# Designing a minibinder against a plasmid mobilization protein

The binder covered a long, mostly helical face of a plasmid mobilization protein from Roseobacteraceae. Leucine, valine, isoleucine and alanine side chains formed a hydrophobic strip along this face, bordered by asparagines and charged residues.

Target sequence: MARNKKIKLTVSEEEFRKISEGANRVGLPIAALVRSAALGHKIPKPRLDIDRHAVVALNRIGSNLNQIARIANQDHCLTPNQVQALGNVLQFVRETTEAIKEGIR

The starting design was a minibinder of 69 residues with two helices: MEELLKKFREYLERLEKLLEEFLKMAKDPNAKPEEIGKKAQEIQDNLNKEEPIFRKAFKEEREKEAAAQ

Here is the predicted structure of the unmutated complex.
């Protein structure tokens, strides 16, 4: 690699925090992030494994909710345990929605 | 991938509303059994329709991104 020149930067505490967080979010070393930005290169989008989490969520929601709904369709009622399970699925849906929002922005 | 995740989030938001309604019915002592069954069928129909679409879309999008790297 022909990278043998150094550039020194002095930054404020707040600037250091923002740059460090930005680098961490996209999975780059700080130097690489700064170099890419200065050269006008595209910074990779954050790779929070949210697409894998979405597939895991699909599987988990589908399995649990389909089972609860099938029983309710047959029996036209839910037991207290099934009401609890439905509440847990609802909470998981809310958490997944929030994780996607954070992963996009 | 970003547009697909937005569509999935919108789907989850709609599913959330269905689940909230279902939970209210399940806790309501005055809810009619046939309405509980109908909502359960609506949720099953929604899952059976949407889950395979998103699963295929996520798989295709990951393959497209891998090929572009």
């Amino acid at each position: 690699m022909a990278r043998n020149k150094k550039i020194k930067l002095t930054v404020s505490e707040e600037e250091f925090r923002k740059i460090s967080e930005g680098a961490n979010r996209v999975g780059l070393p700080i130097a690489a992030l700064v170099r890419s930005a200065a050269l006008g290169h595209k910074i990779p989008k954050p790779r929070l494994d949210i697409d894998r989490h979405a597939v895991v969520a699909l599987n988990r929601i589908g399995s649990n909710l389909n089972q609860i709904a099938r029983i309710a369709n047959q029996d036209h009622c839910l037991t207290p345990n099934q009401v609890q399970a439905l509440g847990n699925v609802l909470q998981f849906v809310r958490e997944t929605t929030e994780a996607i929002k954070e992963g996009i922005r | 991938m970003e547009e697909l995740l937005k569509k999935f989030r919108e789907y989850l938001e709609r599913l959330e509303k269905l689940l909230e309604e279902f939970l209210k019915m399940a806790k309501d002592p005055n809810a009619k059994p046939e309405e509980i069954g109908k909502k359960a069928q609506e949720i099953q129909d929604n899952l059976n329709k949407e889950e395979p679409i998103f699963r295929k879309a996520f798989k295709e999008e990951r393959e497209k991104e891998a090929a572009a790297q």

All structures and binding outcomes described here were computed, and none was measured. Each step mutated the incumbent, meaning the best design so far. Residues belong to the binder unless marked as the target's.

## Step 1: L12I

In the L12I variant, predicted recognition of the target was far poorer than in the starting design. L12, on helix 1, had rested against target V93 and T96, whereas the variant could not be placed reliably. Isoleucine is similarly hydrophobic but branches closer to the backbone, so leucine's shape or its greater preference for helices probably mattered.

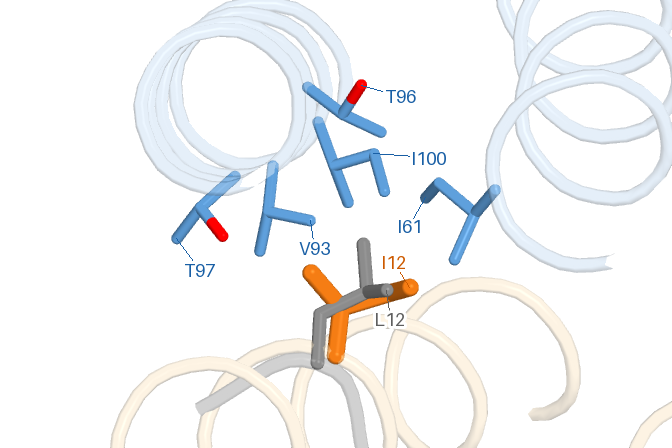
L12I near target V93, T96 and T97, with the old side chain gray, the new one orange and target residues blue. Here and below, any dashes link polar atoms that lie close in one sampled model; the text counts only contacts that most of the models share.

## Step 2: L23I+Q41W+F54H+F58L

This variant's computed affinity was far lower than the incumbent's. L23 had touched target L86, Q41 had hydrogen-bonded to target N73, and the two phenylalanines had covered target D51, A54, V55 and L58. No dependable complex emerged, and the loss could not be assigned to any one mutation.

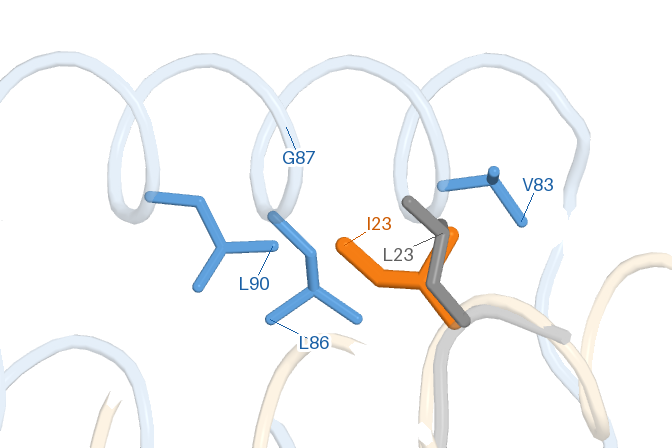
L23I beside target V83, L86, G87 and L90.

## Step 3: L5A+F8R+R9P+E16L

Built from the incumbent, this variant was predicted to be much the weaker binder. L5 had met target I50 and I104, F8 target A54, L58 and I100, and R9 target I100 and K101, while E16 had formed a salt bridge with target R94. The new binding mode was uncertain. Plausible causes included lost packing, a charge in a hydrophobic patch, a proline within helix 1 and the missing bridge.

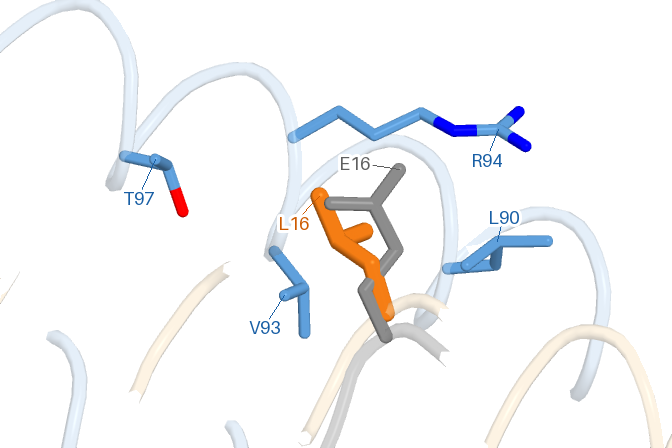
E16L near target L90 and R94, with the variant overlaid on the earlier pose.

## Step 4: R9Q+F22Y+E51F+Q69W

In the model, these mutations seemed binding-neutral, and they were not kept. Q9 retained target I100 and K101, while Y22 kept target L78 and L86 but lost A72. F51 added target I61 and G62 to the contact with L58, and terminal W69 reached target P29. Elsewhere, A40 and I43 lost packing, so gains and losses may have cancelled.

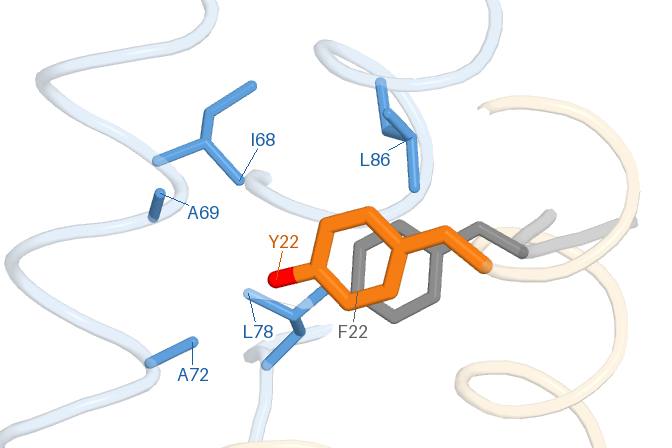
F22Y among target A72, L78 and L86.

## Step 5: E16K+K27R+E34H+Q41V

In simulations of the complex, this variant bound far less favorably than the incumbent, and its placement was unreliable. K27 had lain against target V83, and E34 had only grazed target H76. E16K put a positive charge where target R94 had found an acidic partner, and Q41V removed the amide that bonded to target N73. Either could have contributed.

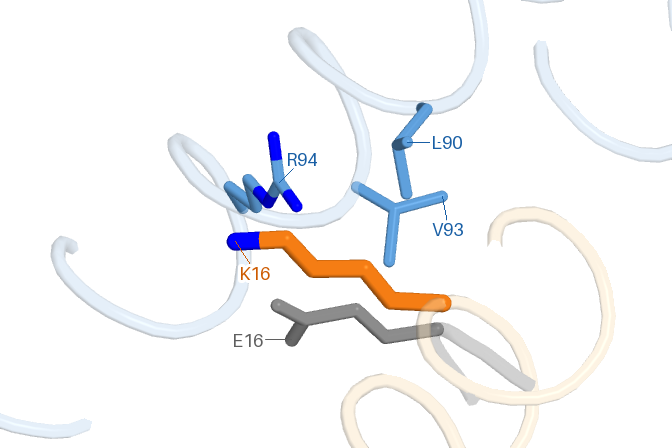
E16K near target L90, V93 and R94, superimposed on the earlier pose.

## Step 6: M1N+I36S+Q44E+R62E

Modelled recognition of the target was far poorer with these mutations, and no trustworthy arrangement was found. M1 had contacted target D51, I36 had met target H76, and Q44 had hydrogen-bonded to target N66 and N73. Serine offers less hydrophobic surface, E44 cannot donate hydrogen bonds as glutamine does, and R62E placed an acid near target D51. Their separate effects remained unknown.

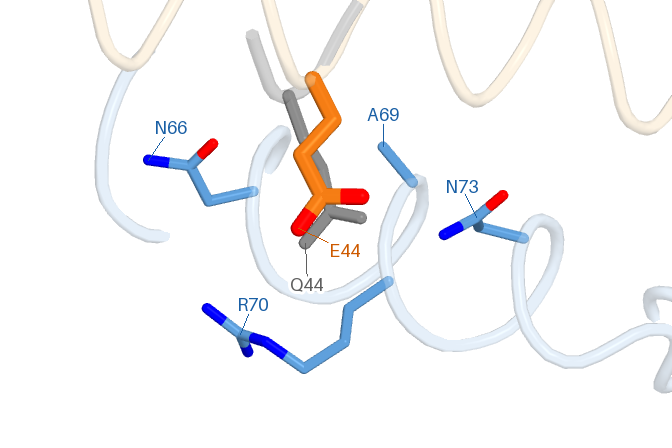
Q44E beside target N66, A69, R70 and N73.

## Step 7: E51N

The E51N variant's predicted affinity was higher, and it became the incumbent. Both the old and new side chains, on helix 2, leaned on target L58. L5 gained target I100, although A26 and I43 lost packing and Q44 lost its hydrogen bond to target N66.

These contacts did not clearly explain the gain. A short, neutral amide may suit the edge of a hydrophobic strip better than a carboxylate. E51F had also removed the charge without a net benefit, but it was bulkier and came with other mutations.

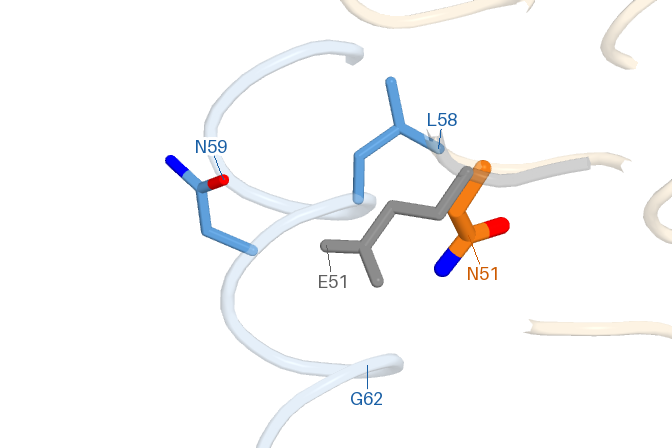
E51N next to target L58, N59 and G62.

## Step 8: L5I+L15P+Q44V+L47F

Made from the new incumbent, this variant was a far weaker binder in the prediction. L5 had contacted target I100 and I104, Q44 target A69, and both L15 and L47 target L65. The new contacts could not be determined. Proline in the middle of helix 1 was a natural suspect because it interrupts backbone hydrogen bonding, but it was not tested alone.

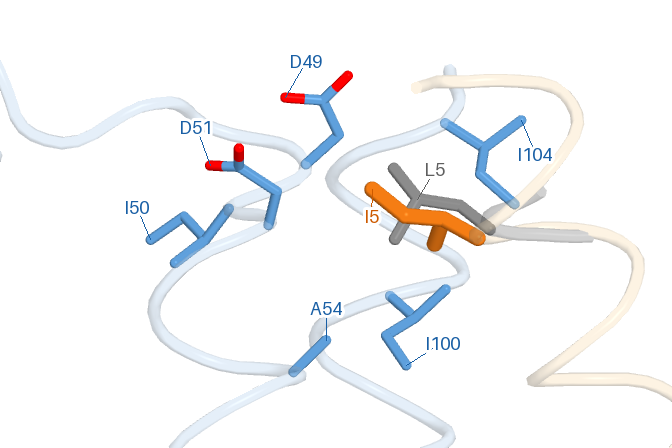
L5I near target I50, I100 and I104, laid over the earlier pose.

## Step 9: E65R

E65R seemed to leave computed binding about the same, so the incumbent stayed. Near the end of helix 2, E65 had paired with target R47 while lying close to the like charge of target D51. R65 bridged to target D51 instead. Trading one salt bridge for another apparently brought little net benefit.

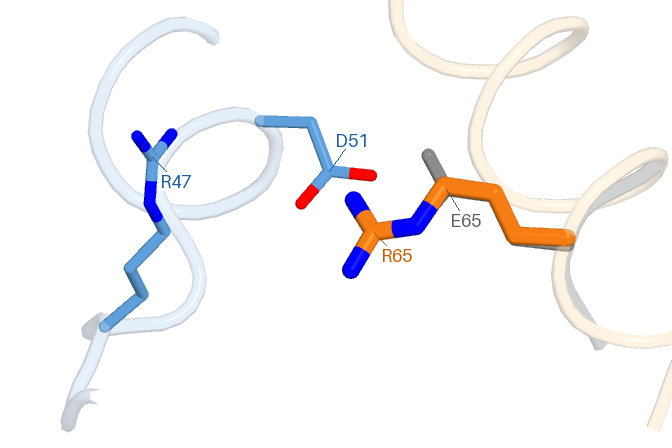
E65R with target R47 and D51.

## Step 10: L5K+L23Q+Q44M+E65Y

In the simulated complex, this variant bound far less favorably and had no well-defined position. L5 had covered target I100 and I104, and L23 target L86, so polar replacements probably suited those patches poorly. Q44M also replaced the amide beside target A69, and E65Y removed the charge that paired with target R47.

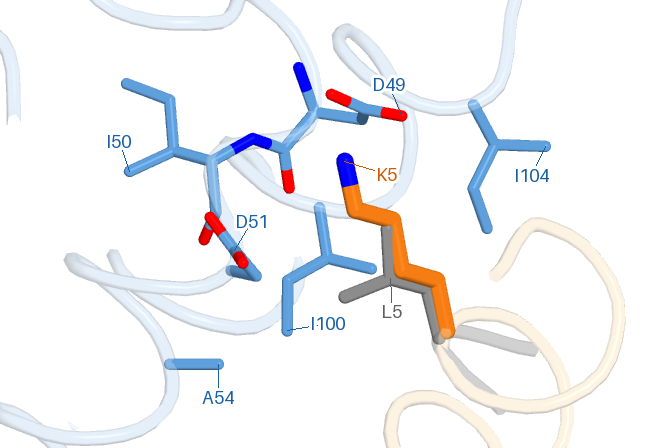
L5K near target I50, I100 and I104, overlaid on the earlier pose.

## Step 11: G37S+Q41S+Q44E+R62F

Predicted recognition was far poorer in this variant than in the incumbent. S37 gained hydrogen bonds to target N73, but the shortened S41 lost its own. E44 formed a salt bridge with target R70, and F62 met target V55 where R62 had touched target D51. Farther away, L5 lost target I104, E16 lost target L90, and R55 lost its bond to target N59. The new polar contacts apparently could not offset losses spread along the interface.

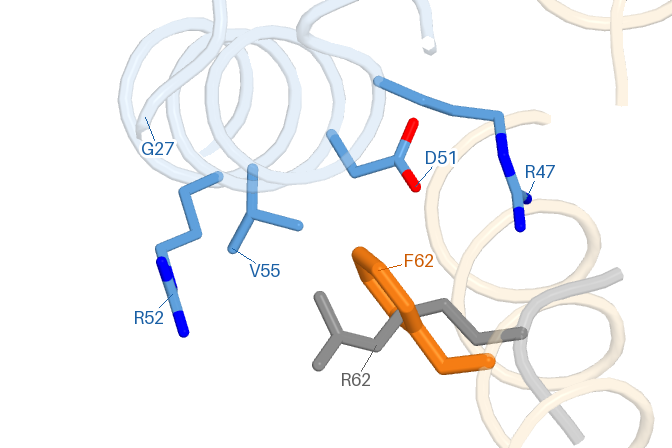
R62F near target R47, D51, R52 and V55.

## Step 12: F54L+R55K+E65R+A66L

This variant's modelled affinity was higher than the incumbent's, and all four mutations were carried forward. L54 kept the contact with target L58. K55 preserved the hydrogen bond to target N59 and also lay against target L58, as lysine's hydrocarbon stem allows. R65 bridged to both target D49 and D51, while L66 made no lasting contact.

Elsewhere, M1, F8 and Y11 gained target I50, T96 and L58 respectively, and E13 lost target T97. Since E65R alone had been neutral, the gain probably required at least one of its companions.

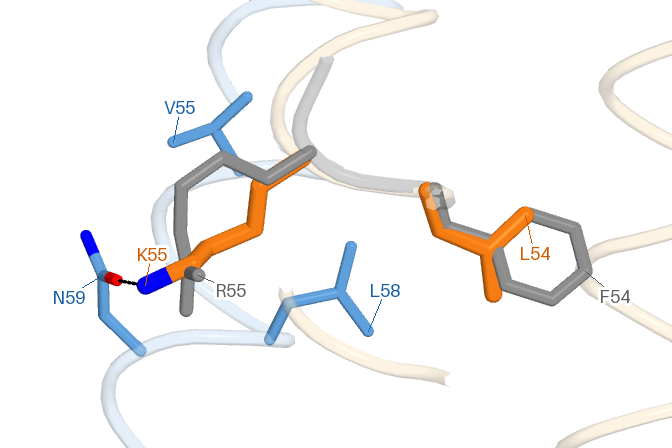
R55K and F54L beside target V55, L58 and N59.

## Step 13: L19F+K27E+L54F+R65E

Derived from that incumbent, this variant was expected to be a far weaker binder, with no convincing fit to the target. L19 had sat between target L65 and L90, where a phenyl ring may have been too large. K27E reversed a charge beside target V83, L54F restored the ring by target L58, and R65E removed the partner of target D49 and D51. No single cause was isolated.

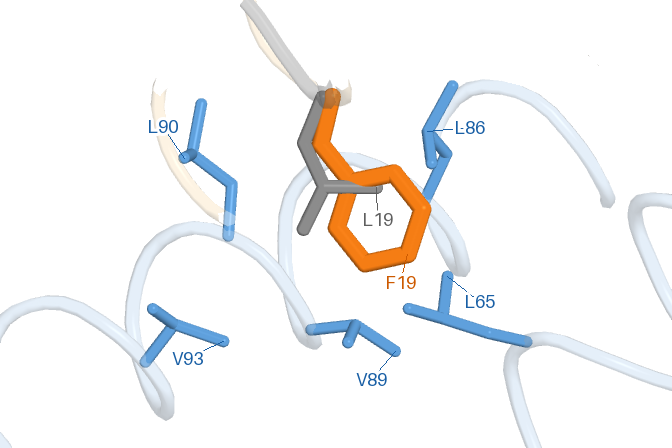
L19F among target L65, L86 and L90, superimposed on the earlier pose.

## Step 14: L15Y

L15Y seemed to hurt predicted binding and was dropped. Tyrosine still touched target L65, as leucine had, while L23 gained target V83 and R9 lost target K101. The contacts gave no clear explanation, though a larger ring with a hydroxyl may have fitted this aliphatic patch less well.

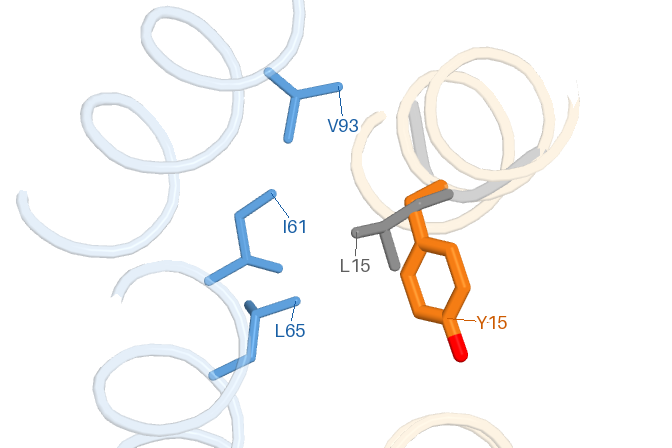
L15Y near target I61, L65 and V93.

## Step 15: K6R

In simulations, the K6R variant bound about as favorably as the incumbent and was not adopted. Neither side chain at this helix 1 position made a persistent target contact. The swap also conserved the charge, which was consistent with its lack of effect.

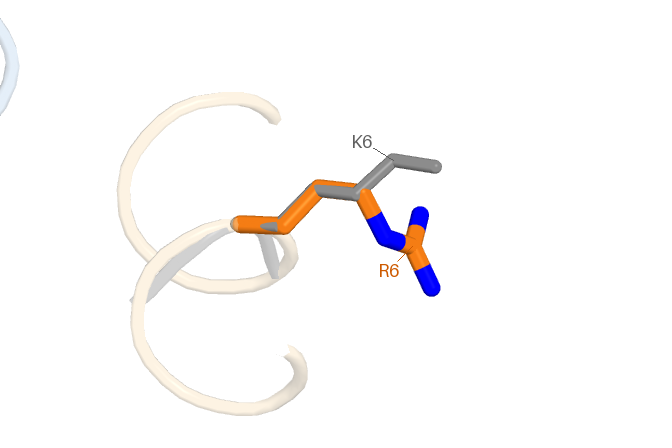
K6R, with no target residue near enough to be drawn.

## Step 16: L19I+F22L+A40G+N46V

Computed recognition of the target improved, and this variant became the incumbent. I19 kept target L65 and L90 and added L86, while L22 retained target A72, L78 and L86. G40 only brushed target A69, A72 and N73, against which alanine had packed, and position 46 had no steady contact before or after.

The unchanged L23 gained target V83, G87 and L90. Smaller residues at positions 22 and 40 may have let this end of the binder settle closer, but the credit belonged to the set.

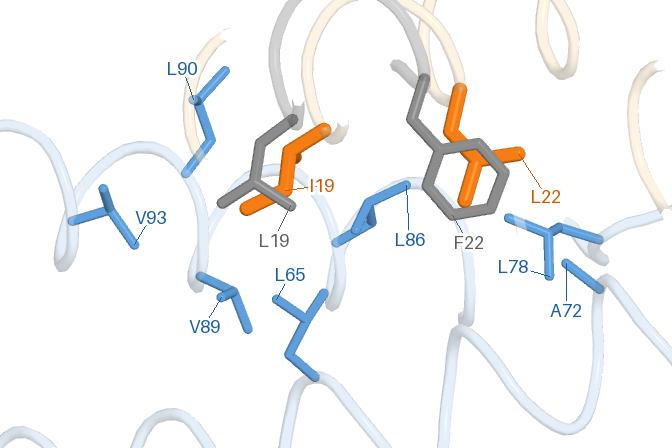
L19I and F22L against target L65, A72, L78, L86 and L90.

## Step 17: E20D

The E20D variant's predicted affinity was far lower than the incumbent's, and its binding geometry was unresolved. E20 had lain across target L90 and formed a salt bridge with target R94. Aspartate keeps the charge but is one methylene shorter and less favorable in helices, suggesting that charge alone was insufficient.

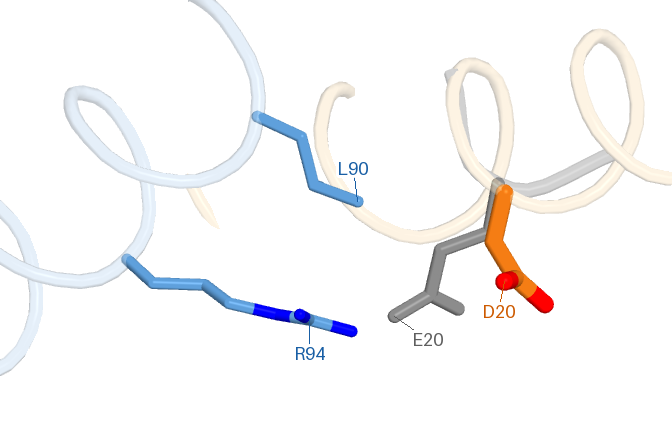
E20D with target L90 and R94, laid over the earlier pose.

## Step 18: L12R

Built from the incumbent, L12R was modelled as much the weaker binder. R12 kept target V93 and T97 and hydrogen-bonded to the latter, but lost target T96. L5, F8 and R9 also lost target I50, A54 and K101 respectively. The new bond probably could not repay the cost of fitting a long, charged residue here. Together with L12I, this suggested a site sensitive to both shape and polarity.

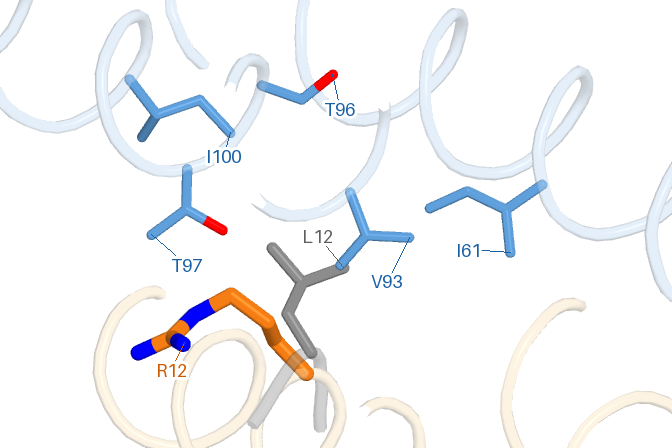
L12R among target V93, T96, T97 and I100.

## Step 19: M1E+L15Y+E16R+L23H

These mutations seemed to hurt computed binding severely, leaving no credible model of the complex. M1 had touched target I50, and L23 had covered target V83, L86, G87 and L90, surfaces probably ill suited to more polar residues. E16R reversed the charge facing target R94, and L15Y, beside target L65, had already been unfavorable alone.

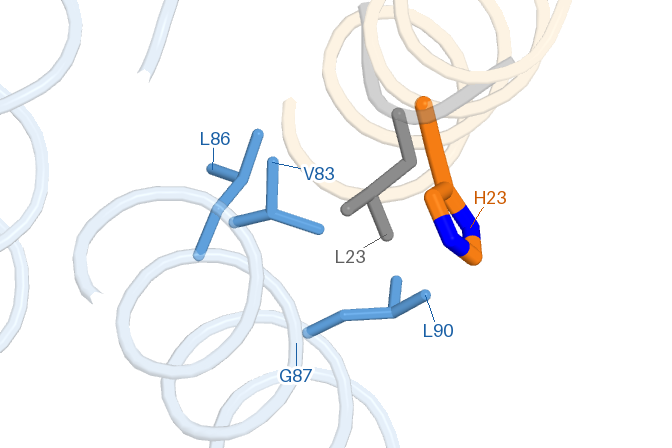
L23H near target V83, L86, G87 and L90, overlaid on the earlier pose.

## The final design and what the target wants

The best design came from step 16, and its predicted binding was far better than that of the start. It carried L19I+F22L+A40G+N46V+E51N+F54L+R55K+E65R+A66L.

Final sequence: MEELLKKFREYLERLEKLIEELLKMAKDPNAKPEEIGKKGQEIQDVLNKENPILKKAFKEEREKRLAAQ

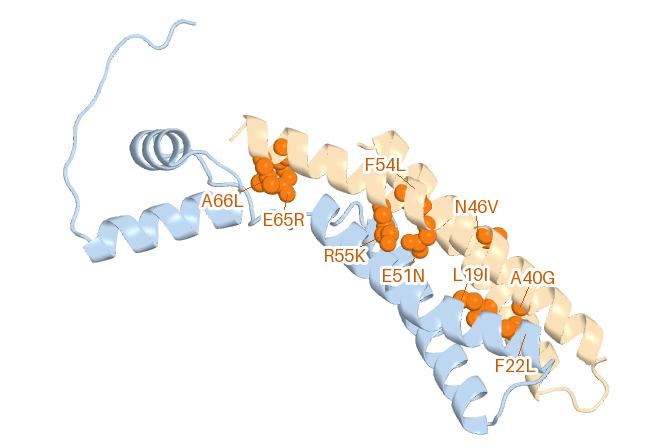
The final complex, with the target pale blue, the binder pale orange and side chains that differ from the start as orange spheres.

The predictions favored a hydrophobic ridge on helix 1, with F8 over target L58 and I100, followed by aliphatic L12, L15, I19, L22 and L23 along target V93, L65, L86 and L90. Single mutations supported leucine at positions 12 and 15. Beside the ridge, E16 and E20 paired with target R94, and the evidence for glutamate was clearest at position 20.

On helix 2, the favored design placed I43 and L47 against target L65, and the amides of Q41 and Q44 against target N73. Neutral N51, the only mutation to help by itself, joined L54 and K55 around target L58. Basic R62 and R65 met the target's acidic D49 and D51.

The predictions disfavored isoleucine or arginine at position 12, tyrosine at 15 and a shorter acid at 20. Less directly, since these mutations came in groups, they argued against prolines in helix 1, polar residues at 5, 8 or 23, positive charge at 16, and replacing the glutamines at 41 and 44.